Nanobody swaps against a MerR regulatory protein

A tryptophan on a helix, flanked by a tyrosine and a pair of arginines, marks this site on the regulatory protein MerR from Planctomycetia. The sequence shown may be one domain of the protein. Every structure and every statement about binding here comes from computation, with no experiment behind it.

Target: MTELQNIEERLARIEDVLQSLQLPKKEKYFYSTAEVAERLGLSQWYVRRLCALGEIKAEKHPENGRFLIPAKEVQRIESRRDALK

Starting nanobody: EVQLVESGGGLVQPGGSLRLSCAASGFTISTYGMAWFRQAPGKEREFVAESGGDGRTFYGASVVGRFTMSRDDSKNTVYLQMNSLRAEDTAVYYCAAQSENSETDEYDYWGQGTLVTVSS

Here is the predicted structure of the unmutated complex.
């Protein structure tokens, strides 16, 4: 029956999503400017300036305005570490 | 009492130069990012330059190559050398200070500004 095949495809898709959510992640979802600075060996001022200029794509915390740097952005920055000198 | 006092503004012809100073008191600039901003009438405040204690300096795209920021920690003062001035550089120039440990892009202290007018 075509409907049973559709249900099986939807379940497989849901299983893929659930497995991606269950993958063990040892790193944070977000990093502070201080944490990124320490990780990269840069001054916190420099990291914060790059966030403000948009060179580091960061979000701002809605309550206090602190920069929150997504883990994916940190990975991108680490692959380009020497370019940030 | 914390203060940032800008000086050196004035009237200058296009192509001319001015040097602005910002003297800080009530805190030591060595542990602060020091910045220059400007605001022209009817416009939003625009980033001009910033210097950190790590020796790096950044410039806004509109002034890079024409302006040079420097700091003298022993005099607790920062400077902005403005060369090749244009009419669009006319603005009130503000000095600002932000602790190097700040987690935001907000500045702790602001000066009252010095007016620069570039007019033929």
């Amino acid at each position: 029956m075509t409907e049973l095949q559709n249900i099986e495809e939807r379940l497989a898709r849901i299983e893929d999503v659930l497995q991606s959510l269950q993958l063990p992640k040892k790193e944070k979802y977000f990093y502070s400017t201080a944490e990124v600075a320490e990780r990269l060996g840069l001054s916190q001022w420099y990291v914060r300036r790059l966030c403000a200029l948009g060179e580091i794509k960061a979000e701002k915390h809605p309550e206090n305005g602190r920069f929150l740097i997504p883990a994916k952005e940190v990975q991108r920055i680490e692959s380009r570490r020497d370019a940030l000198k | 009492e914390v203060q940032l006092v800008e000086s050196g503004g004035g009237l200058v012809q296009p192509g001319g130069s001015l040097r602005l100073s910002c003297a800080a008191s009530g805190f030591t600039i060595s542990t602060y990012g020091m910045a220059w901003f400007r605001q022209a009438p009817g416009k939003e405040r625009e980033f001009v330059a910033e210097s950190g204690g790590d020796g790096r300096t950044f410039y806004g795209a509109s002034v890079v190559g024409r302006f040079t920021m420097s700091r003298d920690d022993s005099k607790n003062t920062v400077y902005l050398q403005m060369n090749s001035l244009r009419a669009e550089d006319t603005a009130v120039y503000y000095c600002a200070a932000q602790s190097e440990n700040s987690e935001t892009d907000e500045y702790d202290y602001w000066g009252q500004g010095t007016l620069v007018t570039v007019s033929s």

Numbering runs sequentially along each chain and follows no antibody scheme. The nanobody's CDR2 loop lies against the target's Trp45, Tyr46 and Arg49, while CDR3 runs past the target's Gln44 and Arg48 to a strand carrying Arg66 and Phe67. All swaps are in the binder, and each variant is built from the running best and compared with it.

The first variant swaps Gly33 to Ala in CDR1 and Gly52 to Lys in CDR2, and predicted affinity is lower. Both glycines only graze the target's Trp45, and the variant has no reliable pose. A long, positive lysine may be hard to fit near the target's arginines, but the two swaps cannot be separated here. The starting design remains the running best.

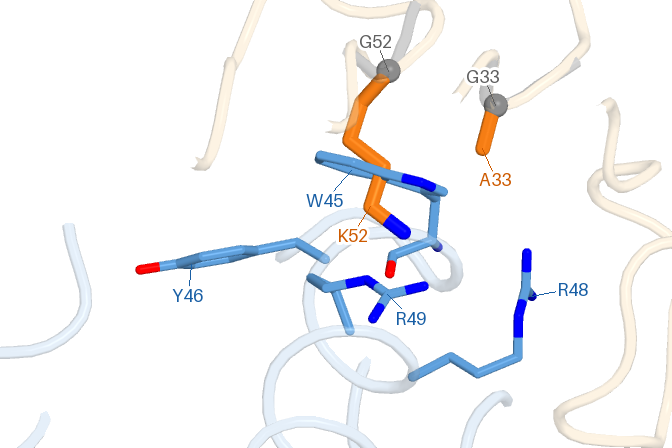
Gly33 to Ala and Gly52 to Lys, overlaid on the earlier pose near the target's Trp45, Tyr46, Arg48 and Arg49, with old side chains gray, new ones orange and target residues blue. These views use one predicted model apiece and draw its polar contacts as dashes; only those that persist from model to model count as bonds in the text.

With Arg56 to Asn and Asp105 to Gly, the nanobody is less likely to bind, by the model. Arg56 rests against the target's Trp45 and Tyr46, while Asp105 forms a salt bridge with the target's Lys60 and lies on Phe67. The variant cannot be placed with confidence. Glycine has no side chain to pair with a lysine, which is a plausible cost. Neither swap is kept.

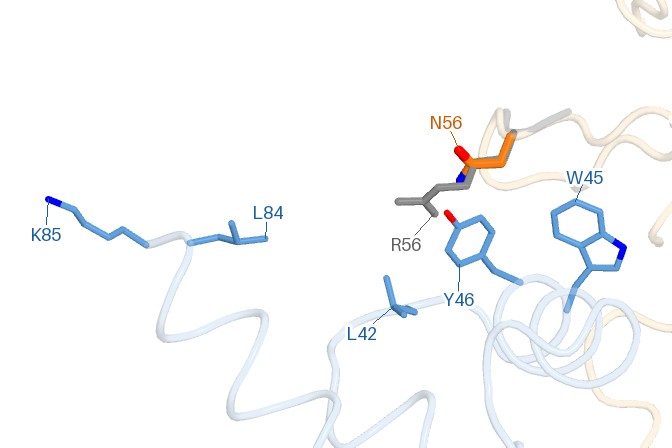
Arg56 to Asn, with the target's Leu42, Trp45 and Tyr46.

Swapping Glu100 to Asp and Asn101 to Asp in CDR3 gives higher predicted affinity. The backbone hydrogen bonds persist, from position 100 to the target's Arg48 and from 101 to its Gln44, and the shorter Asp100 now also sits against the target's Trp45. That packing may help, as may the extra negative charge near an arginine-rich helix. The pair becomes part of the running best.

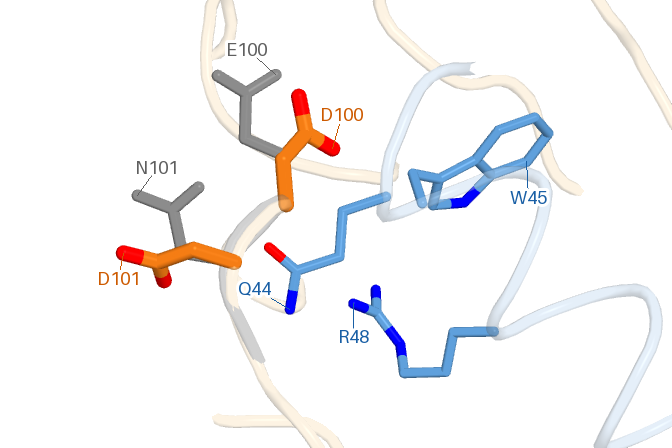
Glu100 to Asp and Asn101 to Asp, beside the target's Gln44, Trp45 and Arg48.

Gly33 to Glu, on its own, lowers predicted affinity. The glycine's faint contact with the target's Trp45 gives way to a complex the model cannot settle. Glutamate is probably too large or too polar for the space beside the ring, so the swap is dropped.

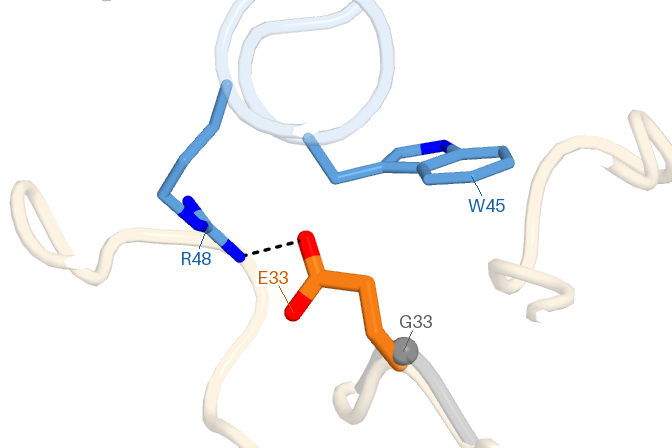
Gly33 to Glu, near the target's Trp45 and Arg48.

Predicted affinity is lower when Asp100 goes to Thr. Threonine keeps the packing on the target's Trp45 and the backbone bond to Arg48, so the local contacts do not explain the result. Elsewhere, the binder's Glu50 stops packing on the target's Arg49. Losing a negative charge near the arginines may matter, and Asp100 stays.

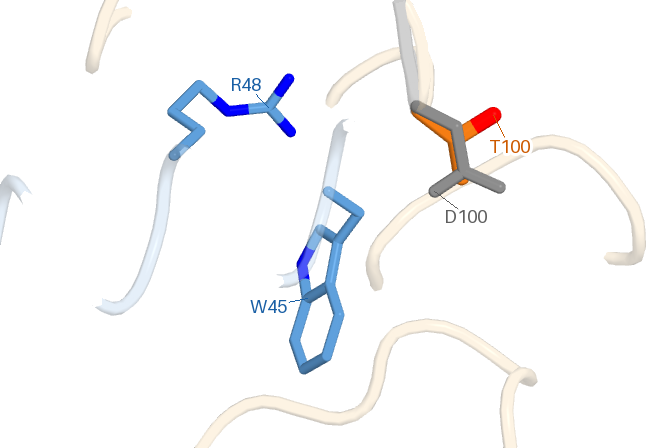
Asp100 to Thr, with the target's Trp45 and Arg48.

Gly33 to Ala together with Gln98 to Leu makes the nanobody far more likely to bind, by the model. Alanine's methyl group presses on the target's Trp45, which glycine hardly reaches. Leucine gives up glutamine's hydrogen bonds to the target's Arg48 and Arg49 but still packs on Arg48, whose long carbon stem can suit a nonpolar partner.

The surroundings shift too. The binder's Asp54 gains a hydrogen bond to the target's Trp45 as Glu50 loses one, and framework Phe47 gains packing on the target's Leu53. The binder's Glu50 no longer packs on the target's Arg49, and Thr104 loses its backbone bond to Arg48. A snugger nonpolar fit is a reasonable reading, though neither swap can take sole credit. Both are carried forward, and alanine's place here suggests that Lys52 was the trouble in the first variant.

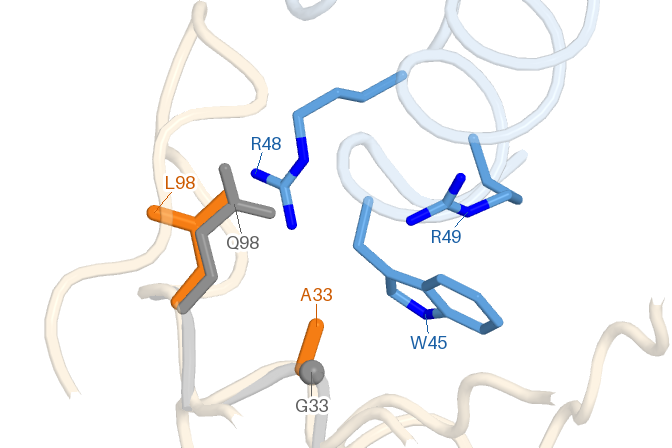
Gly33 to Ala and Gln98 to Leu, by the target's Trp45, Arg48 and Arg49.

The next variant takes Glu50 to Arg and Asp101 to Tyr, and predicted affinity is much lower. Glu50 lies against the target's Trp45 and forms a salt bridge with Arg49, while the backbone of Asp101 bonds to the target's Gln44. No trustworthy pose emerges. An arginine at 50 would face a like charge, a likely penalty, though the bulky tyrosine may contribute. Both are discarded.

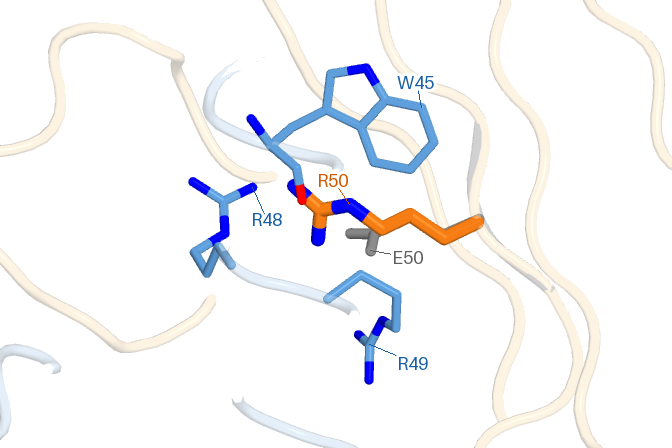
Glu50 to Arg, overlaid on the earlier pose with the target's Trp45, Arg48 and Arg49.

Shortening Glu103 to Asp leaves the design less likely to bind, by the model. Both acids hydrogen-bond to the target's Thr33 and Gln44, pack on Arg66 and pair backbone to backbone with Phe67. Only glutamate reaches the backbone of the target's Thr33 and Ala34. Aspartate gains a salt bridge with the target's Arg66, while the binder's Glu50 and Thr104 gain bonds to Arg48. These seem not to repay the lost reach, perhaps because backbone amides near the start of a helix are especially good partners for a carboxylate. Glu103 stays.

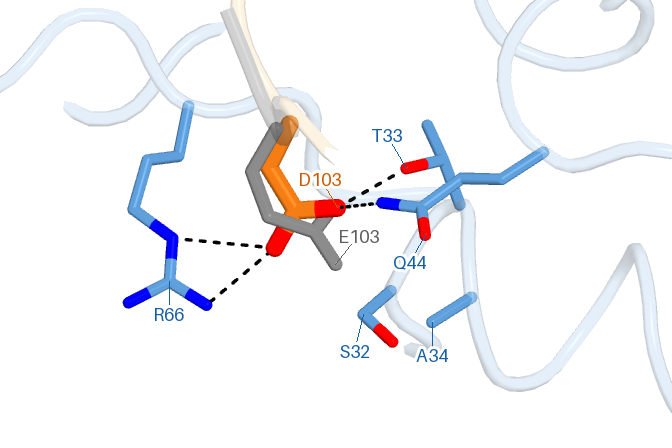
Glu103 to Asp, among the target's Ser32, Thr33, Ala34, Gln44 and Arg66.

Asp54 to Leu with Ser102 to Ile brings a large drop in predicted affinity. Asp54 packs on and hydrogen-bonds to the target's Ser43 and Trp45, and the backbone of Ser102 bonds to the target's Gln44 and Arg48. The variant's placement is uncertain. Leucine cannot make aspartate's side-chain bonds, and branched isoleucine may crowd CDR3. The running best is unchanged.

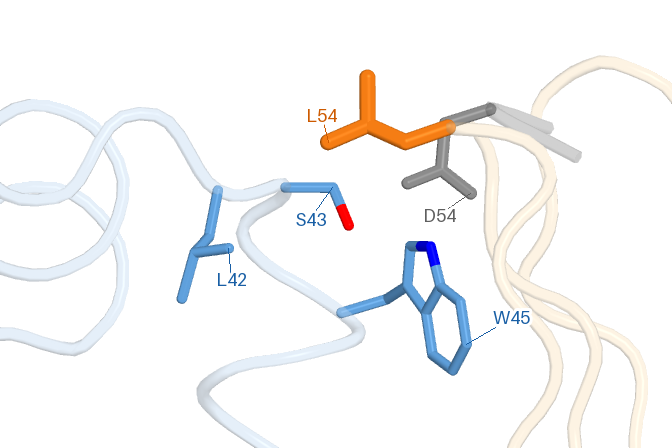
Asp54 to Leu, overlaid on the earlier pose beside the target's Leu42, Ser43 and Trp45.

Enlarging Ala33 to Leu and Tyr107 to Trp makes binding far less likely, by the model. Ala33 sits against the target's Trp45 and Tyr107 hydrogen-bonds to its Arg49, but the variant yields no dependable pose. Leucine may overfill the space at 33, as glutamate may have, and tryptophan lacks tyrosine's hydroxyl. Neither is adopted.

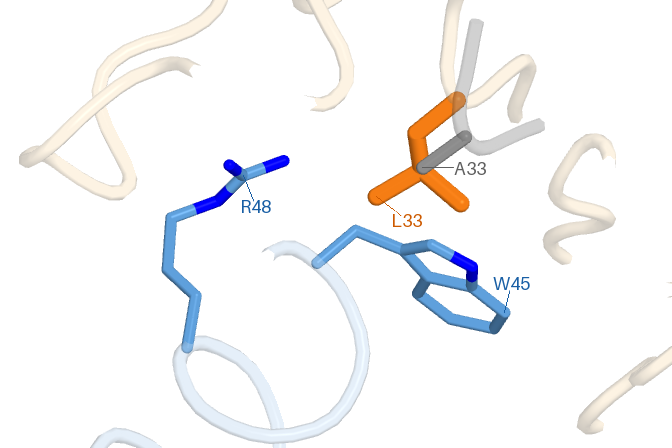
Ala33 to Leu, with the target's Trp45 and Arg48.

Predicted affinity is much lower for Asp54 to Ala alone. The hydrogen bonds to the target's Ser43 and Trp45 vanish, leaving only a light touch on the tryptophan. The binder's Ala33 also loses its packing on Trp45, and Asp100 its backbone bond to that residue. A new hydrogen bond from the binder's Arg56 to the target's Tyr46 does not compensate. Asp54 appears to hold the loops in place around the ring, and it is retained.

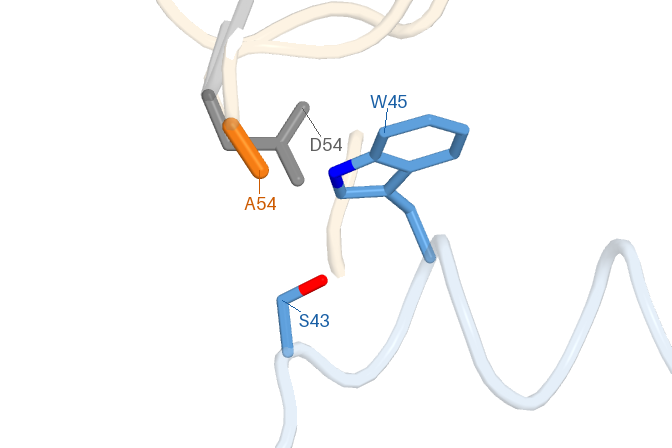
Asp54 to Ala beside the target's Ser43 and Trp45, with the old binder overlaid on the new pose.

Phe58 to Pro in CDR2 raises predicted affinity. Phenylalanine spreads across the target's Tyr46, Arg49, Leu50 and Leu53. Proline keeps Tyr46 and Arg49, gives up the leucines and picks up Trp45. Its compact ring may nestle well against the aromatic residues, though the contacts alone do not establish why the trade pays. Pro58 joins the running best.

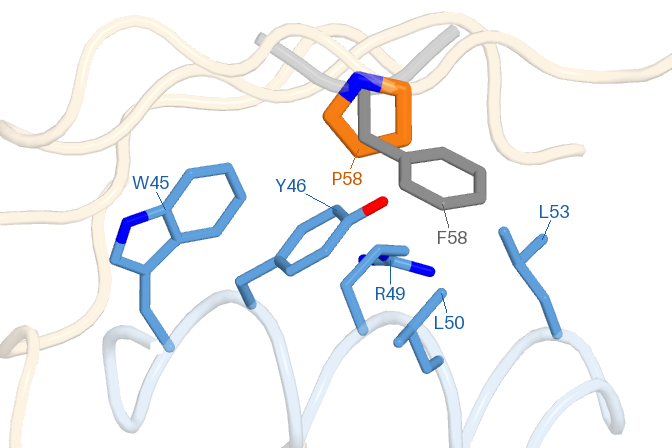
Phe58 to Pro, against the target's Trp45, Tyr46, Arg49, Leu50 and Leu53.

Pro58 to Leu with Ser99 to Arg leaves predicted affinity about the same. Leucine holds on to the target's Tyr46 and Arg49 and exchanges Trp45 for Leu50, so proline may be just one of the smaller nonpolar options here. Position 99 bonds to the target's Arg48 through its backbone either way, which could explain the tolerance. The running best stands.

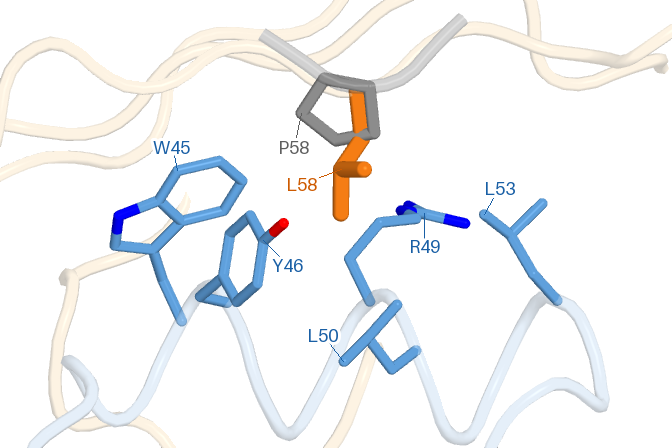
Pro58 to Leu, with the target's Trp45, Tyr46, Arg49, Leu50 and Leu53.

After Glu50 to Thr and Leu98 to Gly, the nanobody is much less likely to bind, by the model. No firm pose is found. Threonine cannot replace the salt bridge to the target's Arg49, and glycine has nothing to lay against its Arg48. Either loss could be responsible, and both swaps are rejected.

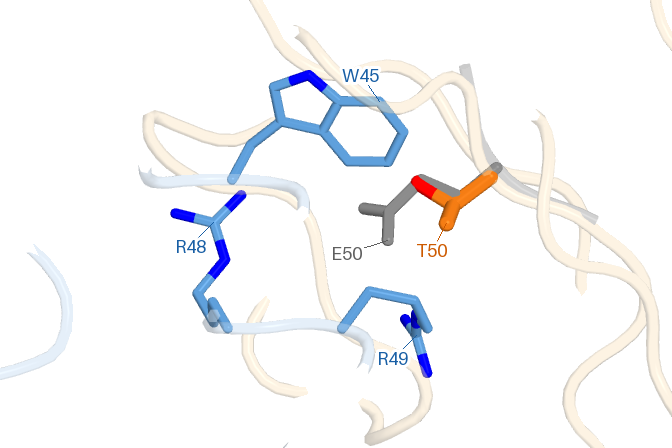
Glu50 to Thr, overlaid on the earlier pose near the target's Trp45, Arg48 and Arg49.

Arg56 to Asn paired with Ser99 to Asn makes no clear difference to predicted affinity. Asn56 still packs on the target's Trp45 and Tyr46, and Asn99 keeps the backbone bond to its Arg48. This points to Asp105 to Gly as the likelier cost in the second variant, although the background has since changed. Neither swap is carried forward.

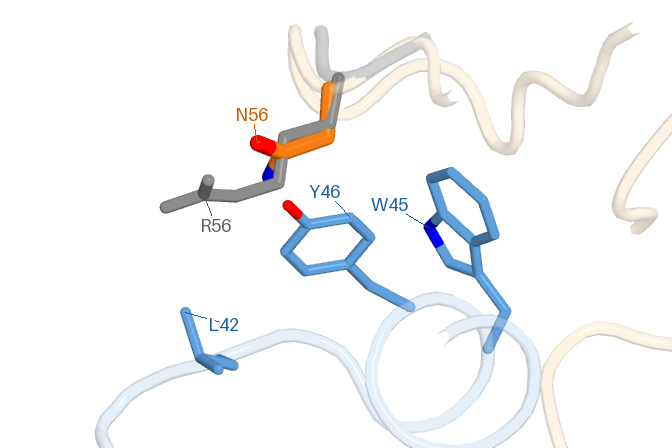
Arg56 to Asn, next to the target's Leu42, Trp45 and Tyr46.

Changing Glu50 to Asn and Asp105 to Asn sends predicted affinity far lower. The acids pair with the target's Arg49 and Lys60 respectively, and with neutral amides in their place the model finds no convincing arrangement. Polarity without charge seems insufficient for at least one of these positions. Both acids stay.

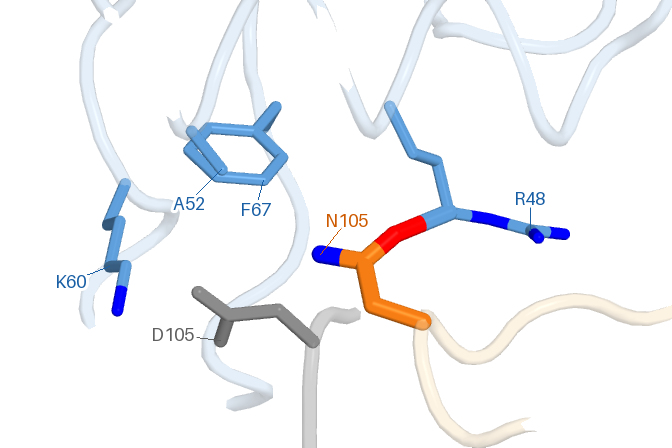
Asp105 to Asn, with the target's Arg48, Ala52, Lys60 and Phe67.

With Asp54 to Ala and Ser102 to Leu, binding is far less likely, by the model. Asp54 bonds to the target's Ser43 and Trp45, and the backbone of Ser102 to its Arg48, while the variant has no well-defined pose. Alanine at 54 was already very costly alone, so little can be concluded about Leu102. The swaps are set aside.

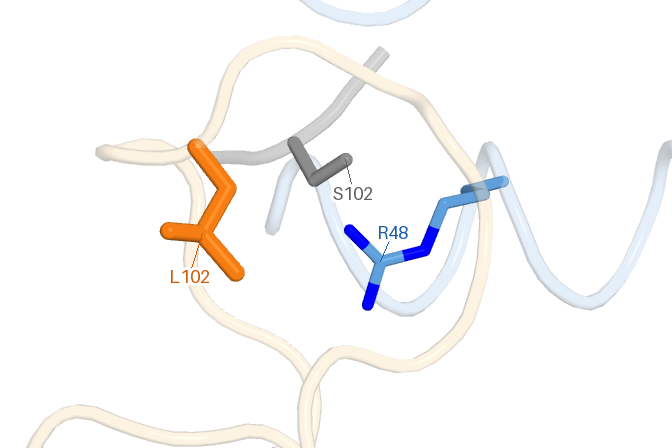
Ser102 to Leu, overlaid on the earlier pose by the target's Arg48.

The best design overall is the one completed by Phe58 to Pro, which also carries Gly33 to Ala, Gln98 to Leu, Glu100 to Asp and Asn101 to Asp. Its predicted affinity is much higher than at the start, and its interface is modelled with confidence.

Final nanobody: EVQLVESGGGLVQPGGSLRLSCAASGFTISTYAMAWFRQAPGKEREFVAESGGDGRTPYGASVVGRFTMSRDDSKNTVYLQMNSLRAEDTAVYYCAALSDDSETDEYDYWGQGTLVTVSS

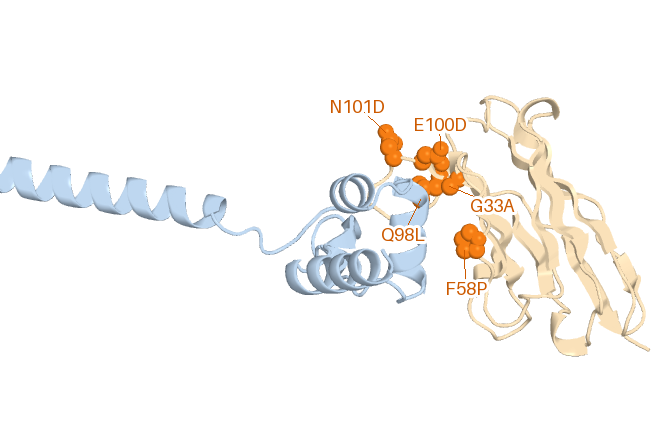
The whole final complex, with the target pale blue, the binder pale orange and side chains that differ from the start as orange spheres.

The predictions favor a binder that fits closely around the target's Trp45, with a small alanine at binder position 33, a compact nonpolar residue at 58 and aspartates at 54 and 100. Asp54 and Glu103 have the most direct support as polar anchors, the latter needing its full length to reach the backbone of the target's Thr33 and Ala34. Paired swaps suggest keeping the binder's Glu50 and Asp105 opposite the target's Arg49 and Lys60, and Leu98 against its Arg48. Binder positions 56 and 99 appear more forgiving. The predictions argue against large side chains at 33, nonpolar ones at 54 and neutralizing the acids that face the target's positive charges, and more tentatively against bulk at 52 or 102.